The target is the protein component of ribonuclease P from the Parcubacteria group, possibly a single domain of it.

Target sequence: MFPQERRLGRRKDISLVLRRGRQINIPGLTLRFRRTNNTLPRCTVVVGTVVSKKAVIRNRLKRQMRHLLAAEIKSLNYGVDIMLTIRPPLLSKTKKERLVILKEALRRARF

Starting minibinder: SEEEEEEEFLQMVKNIAVIVLGGRLEHYDLDNDEDFKGAVKDLKDFAKENVDEKDYKALLKFAGKSKEDFREFIKQALKEYKEENQ

This is the structural model for those sequences.
Amino acid sequence: MFPQERRLGRRKDISLVLRRGRQINIPGLTLRFRRTNNTLPRCTVVVGTVVSKKAVIRNRLKRQMRHLLAAEIKSLNYGVDIMLTIRPPLLSKTKKERLVILKEALRRARF
Amino acid sequence: SEEEEEEEFLQMVKNIAVIVLGGRLEHYDLDNDEDFKGAVKDLKDFAKENVDEKDYKALLKFAGKSKEDFREFIKQALKEYKEENQ
């Protein structure tokens, strides 16, 4: 479903996003992003144990948010590395609410 | 430059702290030594899994140089995060 080339997974690239990325913080999530010389966007989603100690819950939330993010950025035609960190308030939200919150973060980042 | 590299590194450590420790869970009282020790372990584990080896080793060195300086650095990062999200 998702191509491997759309995954932000290399440690070097993650370090650069953490070092040099711009950041939007809103309740429920943090969006970090860095423009790259690639032709297409790449993304990763992080759900820490502060959100839930249960791996099943974290993985389900991670998968849902990655699908939502990928759909929102698929029309971009330039390289950007995106790290989406899920915060505890998002756990209690519905999928619809999570999408609204994600769209607001992207709007503030001017995607 | 060397100064820009240090600033980027320190910002990276702040961002890791927010990722690992930020949010509403109040299981970490960073002035409590056992909680701080656990927080540091969690930060190191995240870095070991996710950042390149150079940055991971730099984080280990920074965290080990002065426990109290690292504690205050992490507390400040979390304080700044809370203020941004009011």

Binding was never measured, and every structure and effect described here came from a computational prediction.

## Mutant 1: positions 24, 50 and 52

With the binder swaps R24K, N50R and D52E, computed binding went up. Loop residue 24 moved from the target's P88 to its V50. R50, in the binder's second helix, only grazed the target, as asparagine had. The longer E52 lay against target K12 and S15 instead of R11, keeping its hydrogen bond to S15. Binder I16 also met target L18, and binder V51 gained a backbone hydrogen bond with target R11. A closer fit along this target helix may explain the gain, though no swap was tested alone. This mutant became the baseline.

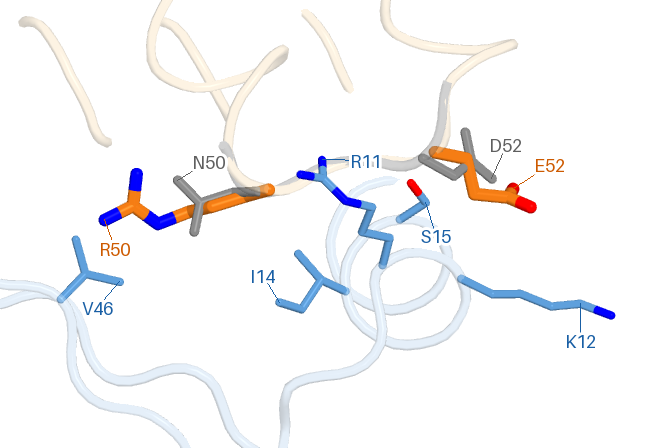
D52E and N50R beside target R11, K12, I14, S15 and V46, with old side chains gray, new ones orange and target residues blue. Throughout, dashed lines are the polar contacts of just the one model drawn; the discussion ignores those that don't recur across predictions.

## Mutant 2: positions 24, 35 and 50

K24Y, D35S and R50N brought computed binding down. The binder docked differently, with its tyrosine lying against target V50, T85 and R87 and hydrogen bonding to the backbone of G48 and I86. Binder N50 bonded to target T44, while position 35 stayed out of contact. The tyrosine's many contacts apparently did not make up for the old arrangement, and the baseline stayed.

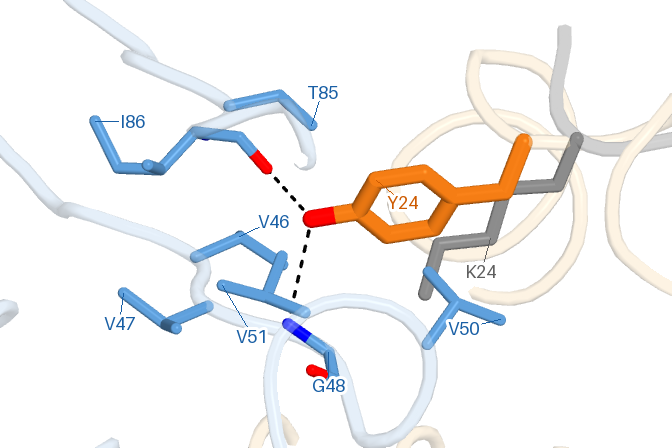
K24Y near target G48, V50, T85 and I86, with the old binder superimposed on the new pose.

## Mutant 3: positions 49, 50 and 52

Computed binding went down sharply with E49W, R50Q and E52H. Binder W49 lacked the glutamate's backbone hydrogen bond with target R11, Q50 remained peripheral, and H52 kept its bond to target S15 but no longer nestled against it. Farther off, binder contacts with target L18, N25 and R32 were lost. Removing two acids beside the target's basic R11 and K12 may have contributed.

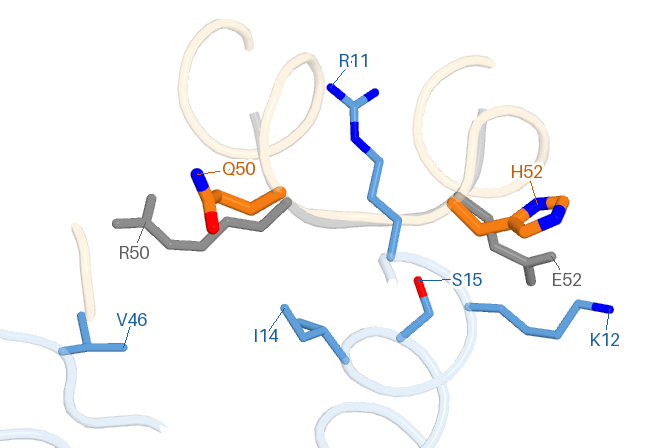
E52H and R50Q with target R11, K12, I14 and S15.

## Mutant 4: positions 9, 12 and 24

The combination F9D, M12K and K24Y sent computed binding far down. In the binder's first helix, F9 had brushed target R19 and M12 had rested on L18 and R19; neither replacement held a contact. Y24 again reached target G48 and I86, the pose shifted, and binder E8 lost its salt bridge to R19. Lysine is probably a poor substitute for methionine between a leucine and an arginine.

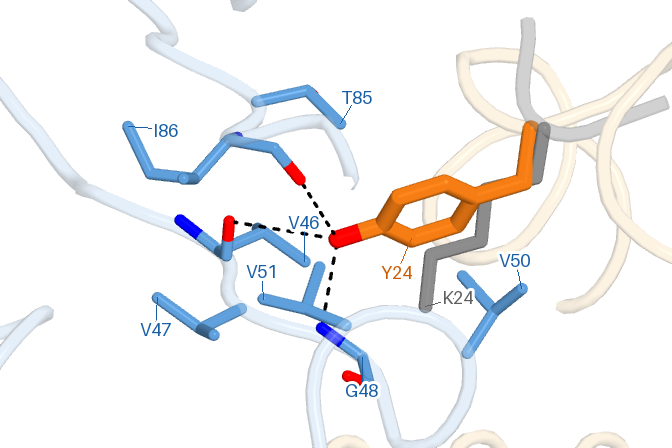
K24Y near target G48, V50, T85 and I86, with the old binder overlaid on the new pose.

## Mutant 5: positions 19, 50 and 52

I19Y, R50V and E52W made computed binding go down steeply. No reliable docking emerged, so the new contacts are unknown. Binder I19 had made a backbone hydrogen bond with target R87, and E52 another with S15. Large aromatic rings at both places may have been hard to accommodate.

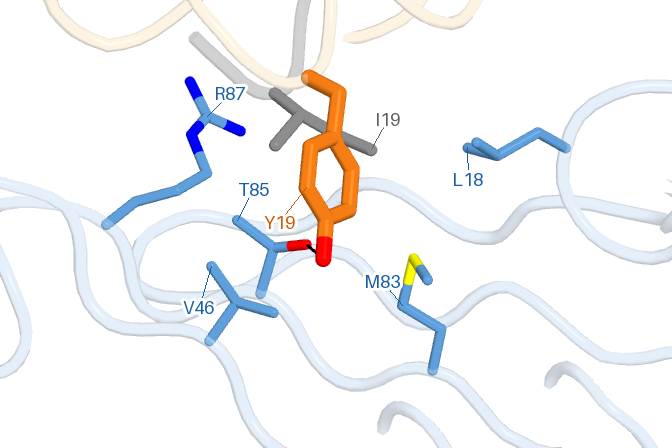
I19Y with target L18, V46, M83, T85 and R87.

## Mutant 6: positions 19, 46 and 55

After I19T, F46M and D55L, computed binding went down heavily. The model could not place this binder with confidence either. D55, in its third helix, had hydrogen bonded to target S15 and formed a salt bridge with R19, and leucine's side chain can do neither. That is a plausible cause, although the swaps at I19, by target R87, and F46, near target L18 and V46, could share the blame.

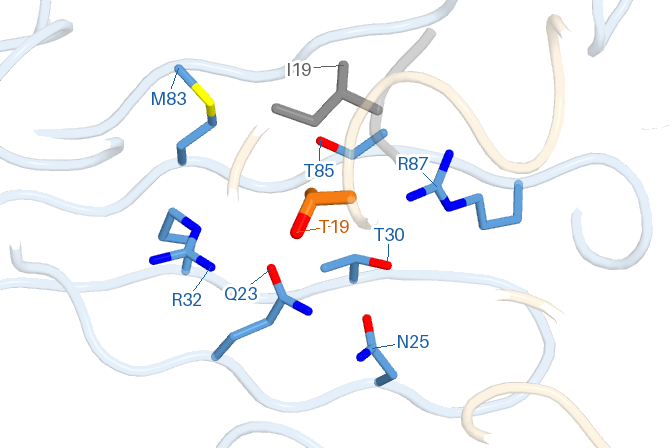
I19T near target T30, R32, T85 and R87, with the mutant placed in the earlier pose.

## Mutant 7: positions 8, 12 and 81

For E8M, M12F and Y81R, computed binding went down a long way. Binder E8 had formed salt bridges with target R19 and R20, whereas the uncharged methionine merely skimmed R20. F12 still covered target L18 and R19 and added S15. In the fourth helix, arginine replaced a tyrosine that had leaned on target N25, bringing positive charge close to target R87. Lost attraction and added repulsion probably both counted.

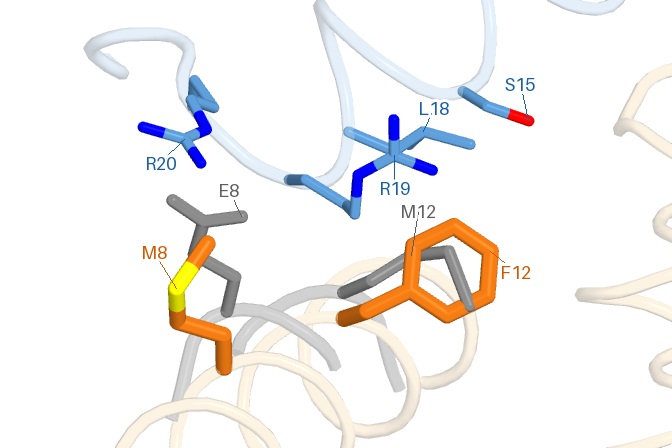
M12F and E8M facing target S15, L18, R19 and R20.

## Mutant 8: positions 5, 47 and 50

E5I, A47Y and R50M drove computed binding down markedly. No trustworthy pose was found. The original residues had made only glancing contact, binder E5 with target R19 and the other two around target R11, so the contacts do not explain the result. Tyrosine may simply need more room than alanine had.

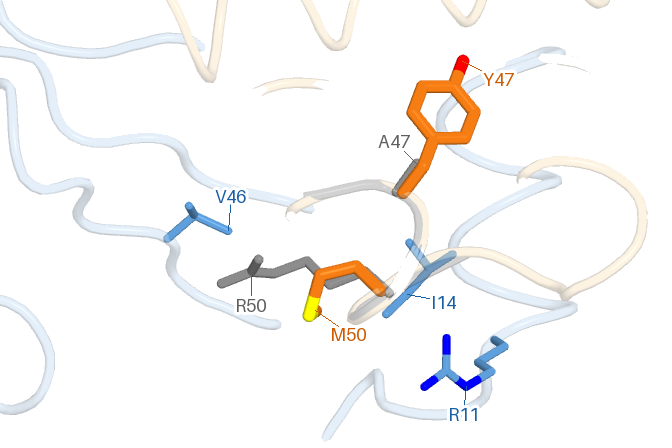
R50M and A47Y near target R11, I14 and V46, with the mutant set into the earlier pose.

## Mutant 9: positions 8, 24 and 48

Computed binding went far down when E8L, K24W and K48W were combined. Placement was again uncertain. Leucine could not reproduce binder E8's salt bridges, and bulky tryptophans replaced the lysines that had touched target V50 and made a backbone hydrogen bond with target R11. Any of these could have unsettled the complex.

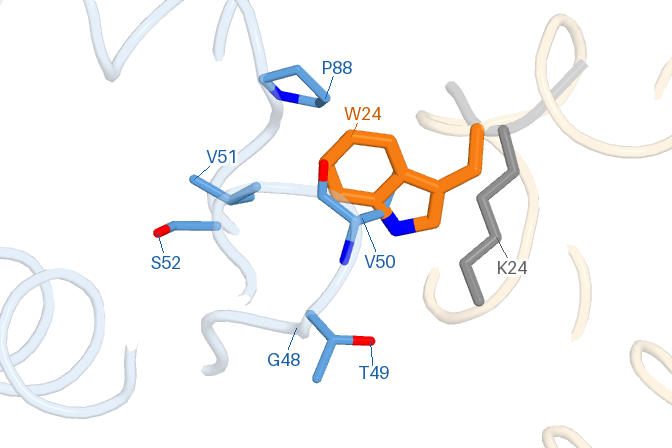
K24W near target G48, V50 and P88, with the mutant superimposed on the earlier pose.

## Mutant 10: positions 8, 19 and 50

With E8S, I19H and R50H, computed binding went down substantially. Binder H19 kept the backbone bond with target R87, settled against V46 and T85, and hydrogen bonded to T85. H50 stayed at the fringe. Binder S8, however, offered only a hydrogen bond to target R19 in place of the salt bridges to R19 and R20, suggesting that a small polar group cannot stand in for the charge.

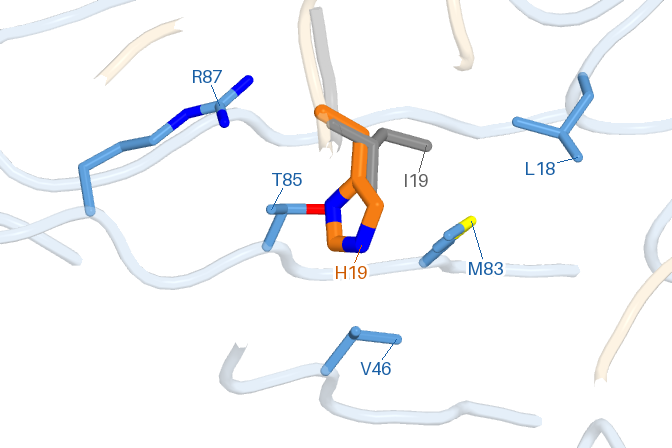
I19H among target V46, M83, T85 and R87.

## Mutant 11: positions 29, 43 and 53

D29N, L43I and E53P moved computed binding up. Binder positions 29 and 43 had no lasting contact with the target before or after, and P53 just grazed target R11, so the contacts offer little explanation. Proline often suits the beginning of a helix, and here it might have steadied the third helix next to the contacting loop. All three swaps entered the baseline.

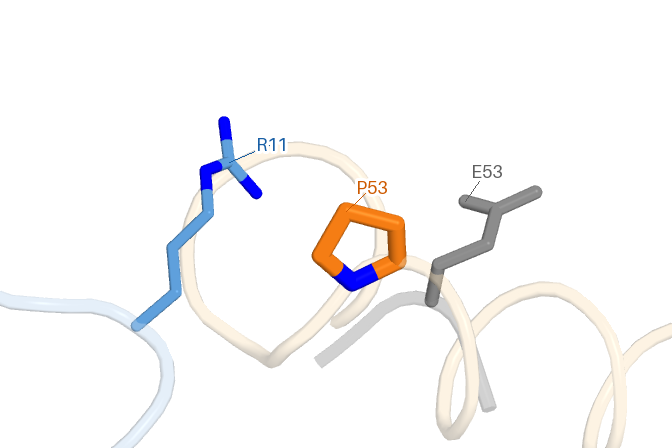
E53P beside target R11.

## Mutant 12: positions 27, 34 and 72

H27E, E34D and E72Q left computed binding essentially level. None of these binder positions touched the target steadily in either form. A hydrogen bond appeared between binder Y81 and target R87 without evident benefit, and the swaps were not kept.

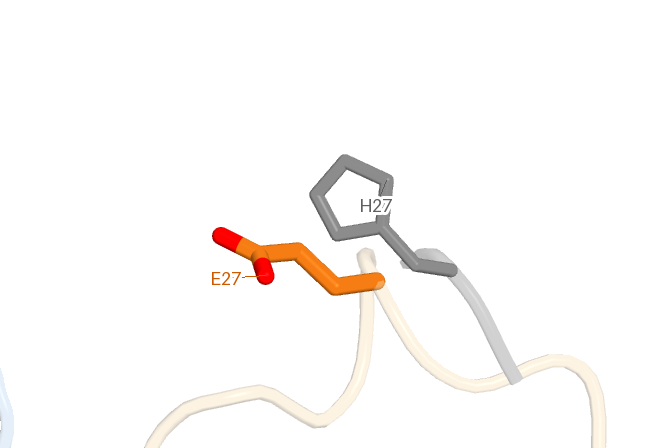
H27E, with no target residue near enough to be drawn.

## Mutant 13: positions 11, 15 and 52

Computed binding went down sharply for Q11R, N15D and E52S. Binder N15 had hydrogen bonded to target R32 and the backbone of L18; aspartate made a salt bridge with R32 but gave up the L18 bond. Unlike asparagine, it has no side-chain amide to donate to a backbone carbonyl. The binder's new arginine approached target R19 and R20, perhaps unfavorably, and the short S52 kept its bond to target S15 but no longer lay against R11 and K12.

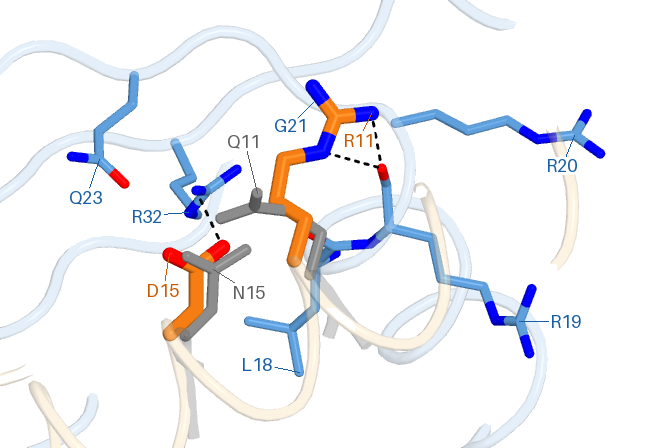
N15D and Q11R with target L18, R19, R20 and R32.

## Mutant 14: positions 9, 12 and 81

F9M, M12I and Y81L took computed binding far down. Binder I12 still sat on target L18 and R19, M9 lost touch, and L81 only brushed target Q23 and N25. The pose shifted, costing binder E8 its salt bridge to R20 and its snug fit against both arginines. Keeping these positions hydrophobic was not enough, so their shapes may matter too.

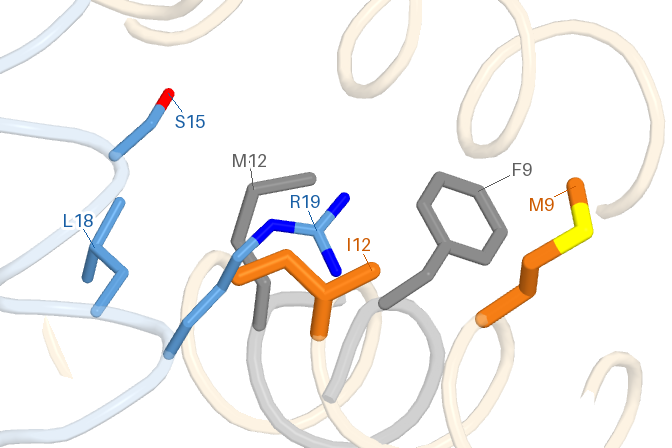
M12I and F9M opposite target S15, L18 and R19.

## Mutant 15: positions 50, 51 and 55

Under R50W, V51S and D55W, computed binding went down greatly. The binder adopted another pose, with W50 against target R7, L8, G9 and T44 rather than I14. Binder S51 lost the backbone bond with target R11, and W55 lay on R11, abandoning the aspartate's links to S15 and R19. New aromatic contacts seemed a poor exchange for these polar ones.

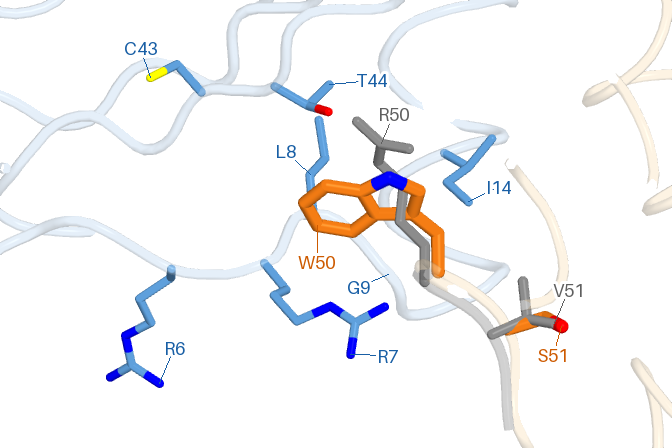
R50W and V51S near target R7, L8, G9 and T44, with the old binder overlaid on the new pose.

## Mutant 16: positions 15, 18 and 84

N15E, V18A and E84K pushed computed binding steeply down. Each removed hydrogen bonding: binder 15 with target L18 and R32, binder 18 with R87, and binder 84 with N25. The pose shifted, and binder E8's salt bridge to R19 went too. Like aspartate earlier, glutamate at 15 lacked the donor that the L18 backbone appears to favor.

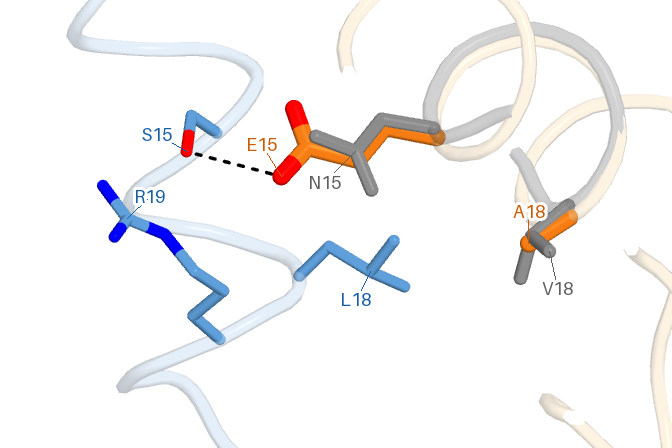
N15E and V18A with target S15, L18 and R19, the old binder superimposed on the new pose.

## Mutant 17: positions 5, 50 and 51

Computed binding went a long way down with E5A, R50M and V51L. Locally, little changed: binder A5 still skimmed target R19, M50 still met I14, and L51 kept the backbone bond with R11 while adding contact with S15. Yet binder E8, though unaltered, lost its hold on target R19, which may account for part of the drop.

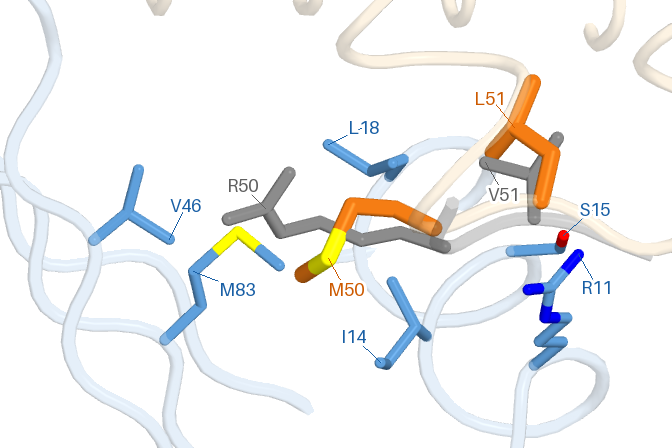
V51L and R50M near target R11, I14, S15 and L18.

## Mutant 18: positions 25, 27 and 34

L25G, H27E and E34D sent computed binding up. None of these binder residues contacted the target steadily, and the only new feature, binder R50 nearing the like-charged target K62, would not explain a gain. H27E and E34D had made no difference alongside E72Q, which points tentatively to L25G. Glycine may have eased the loop's conformation next to binder K24. The mutant became the baseline.

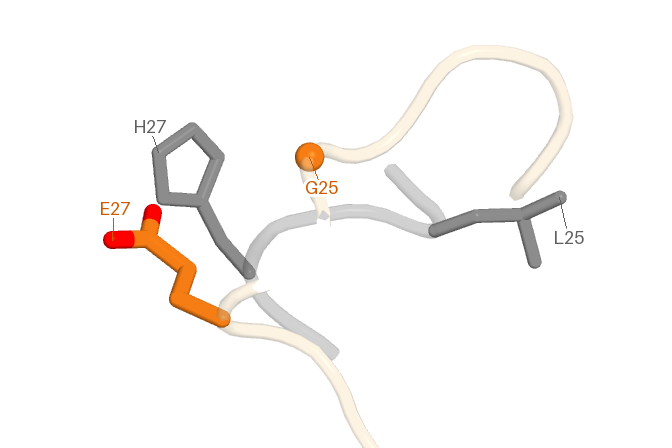
L25G and H27E, with the old binder overlaid on the new pose and no target residue close enough to show.

## Mutant 19: positions 24, 47 and 53

With K24N, A47M and P53K, computed binding went down. The binder docked differently, position 24 leaving target V50 and positions 47 and 53 losing their light touch on target R11. Those modest contacts, or the proline's rigidity, may have helped set the pose. The baseline was retained.

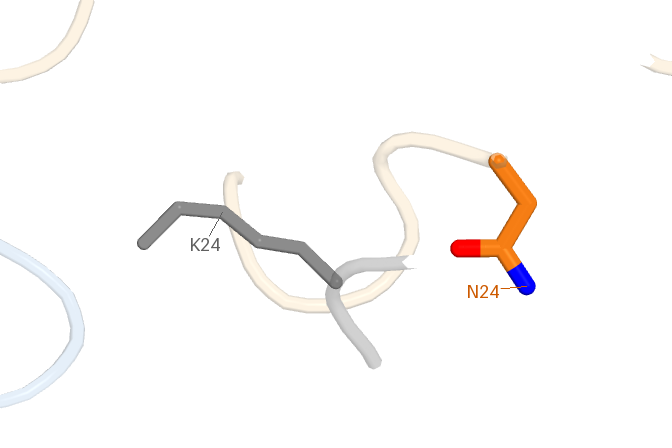
K24N, with the old binder superimposed on the new pose and no target residue within drawing range.

## The resulting design

Mutant 18 was the best overall, with a confidently modelled interface and computed binding far above the start. It carried R24K, L25G, H27E, D29N, E34D, L43I, N50R, D52E and E53P.

Final sequence: SEEEEEEEFLQMVKNIAVIVLGGKGEEYNLDNDDDFKGAVKDIKDFAKERVEPKDYKALLKFAGKSKEDFREFIKQALKEYKEENQ

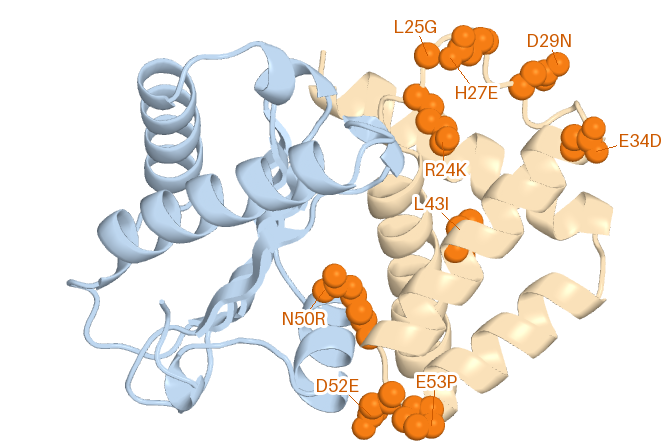
The final complex, with the target pale blue, the binder pale orange and side chains that differ from the start as orange spheres.

## What the predictions favor

Because swaps always came in groups, these preferences are inferences. The predictions favor acids facing the target's basic helix: binder E8 against R19 and R20, D55 against S15 and R19, and E52 against R11 and K12. Every mutant that replaced E8 or loosened its hold fell sharply in computed binding.

Around target L18, they favor hydrophobic M12 and I16 on the binder, with the amide of N15 bonding to the backbone. Backbone hydrogen bonds link binder V18 and I19 to target R87, and binder K48, E49 and V51 to target R11, so these stretches probably need side chains that preserve their placement. Long binder side chains, K24 and R50, rest on target V50 and I14, while binder Y81 and E84 meet target N25.

The models argue against bulky aromatics at binder positions 19, 24, 47 to 50, 52 and 55, acids at 15, and new positive charge at 11, 12, 81 or 84. Extra contacts did not help when the pose moved. The gains in computed binding came with the main contacts preserved and changes in or near the binder's loops, including G25 and P53.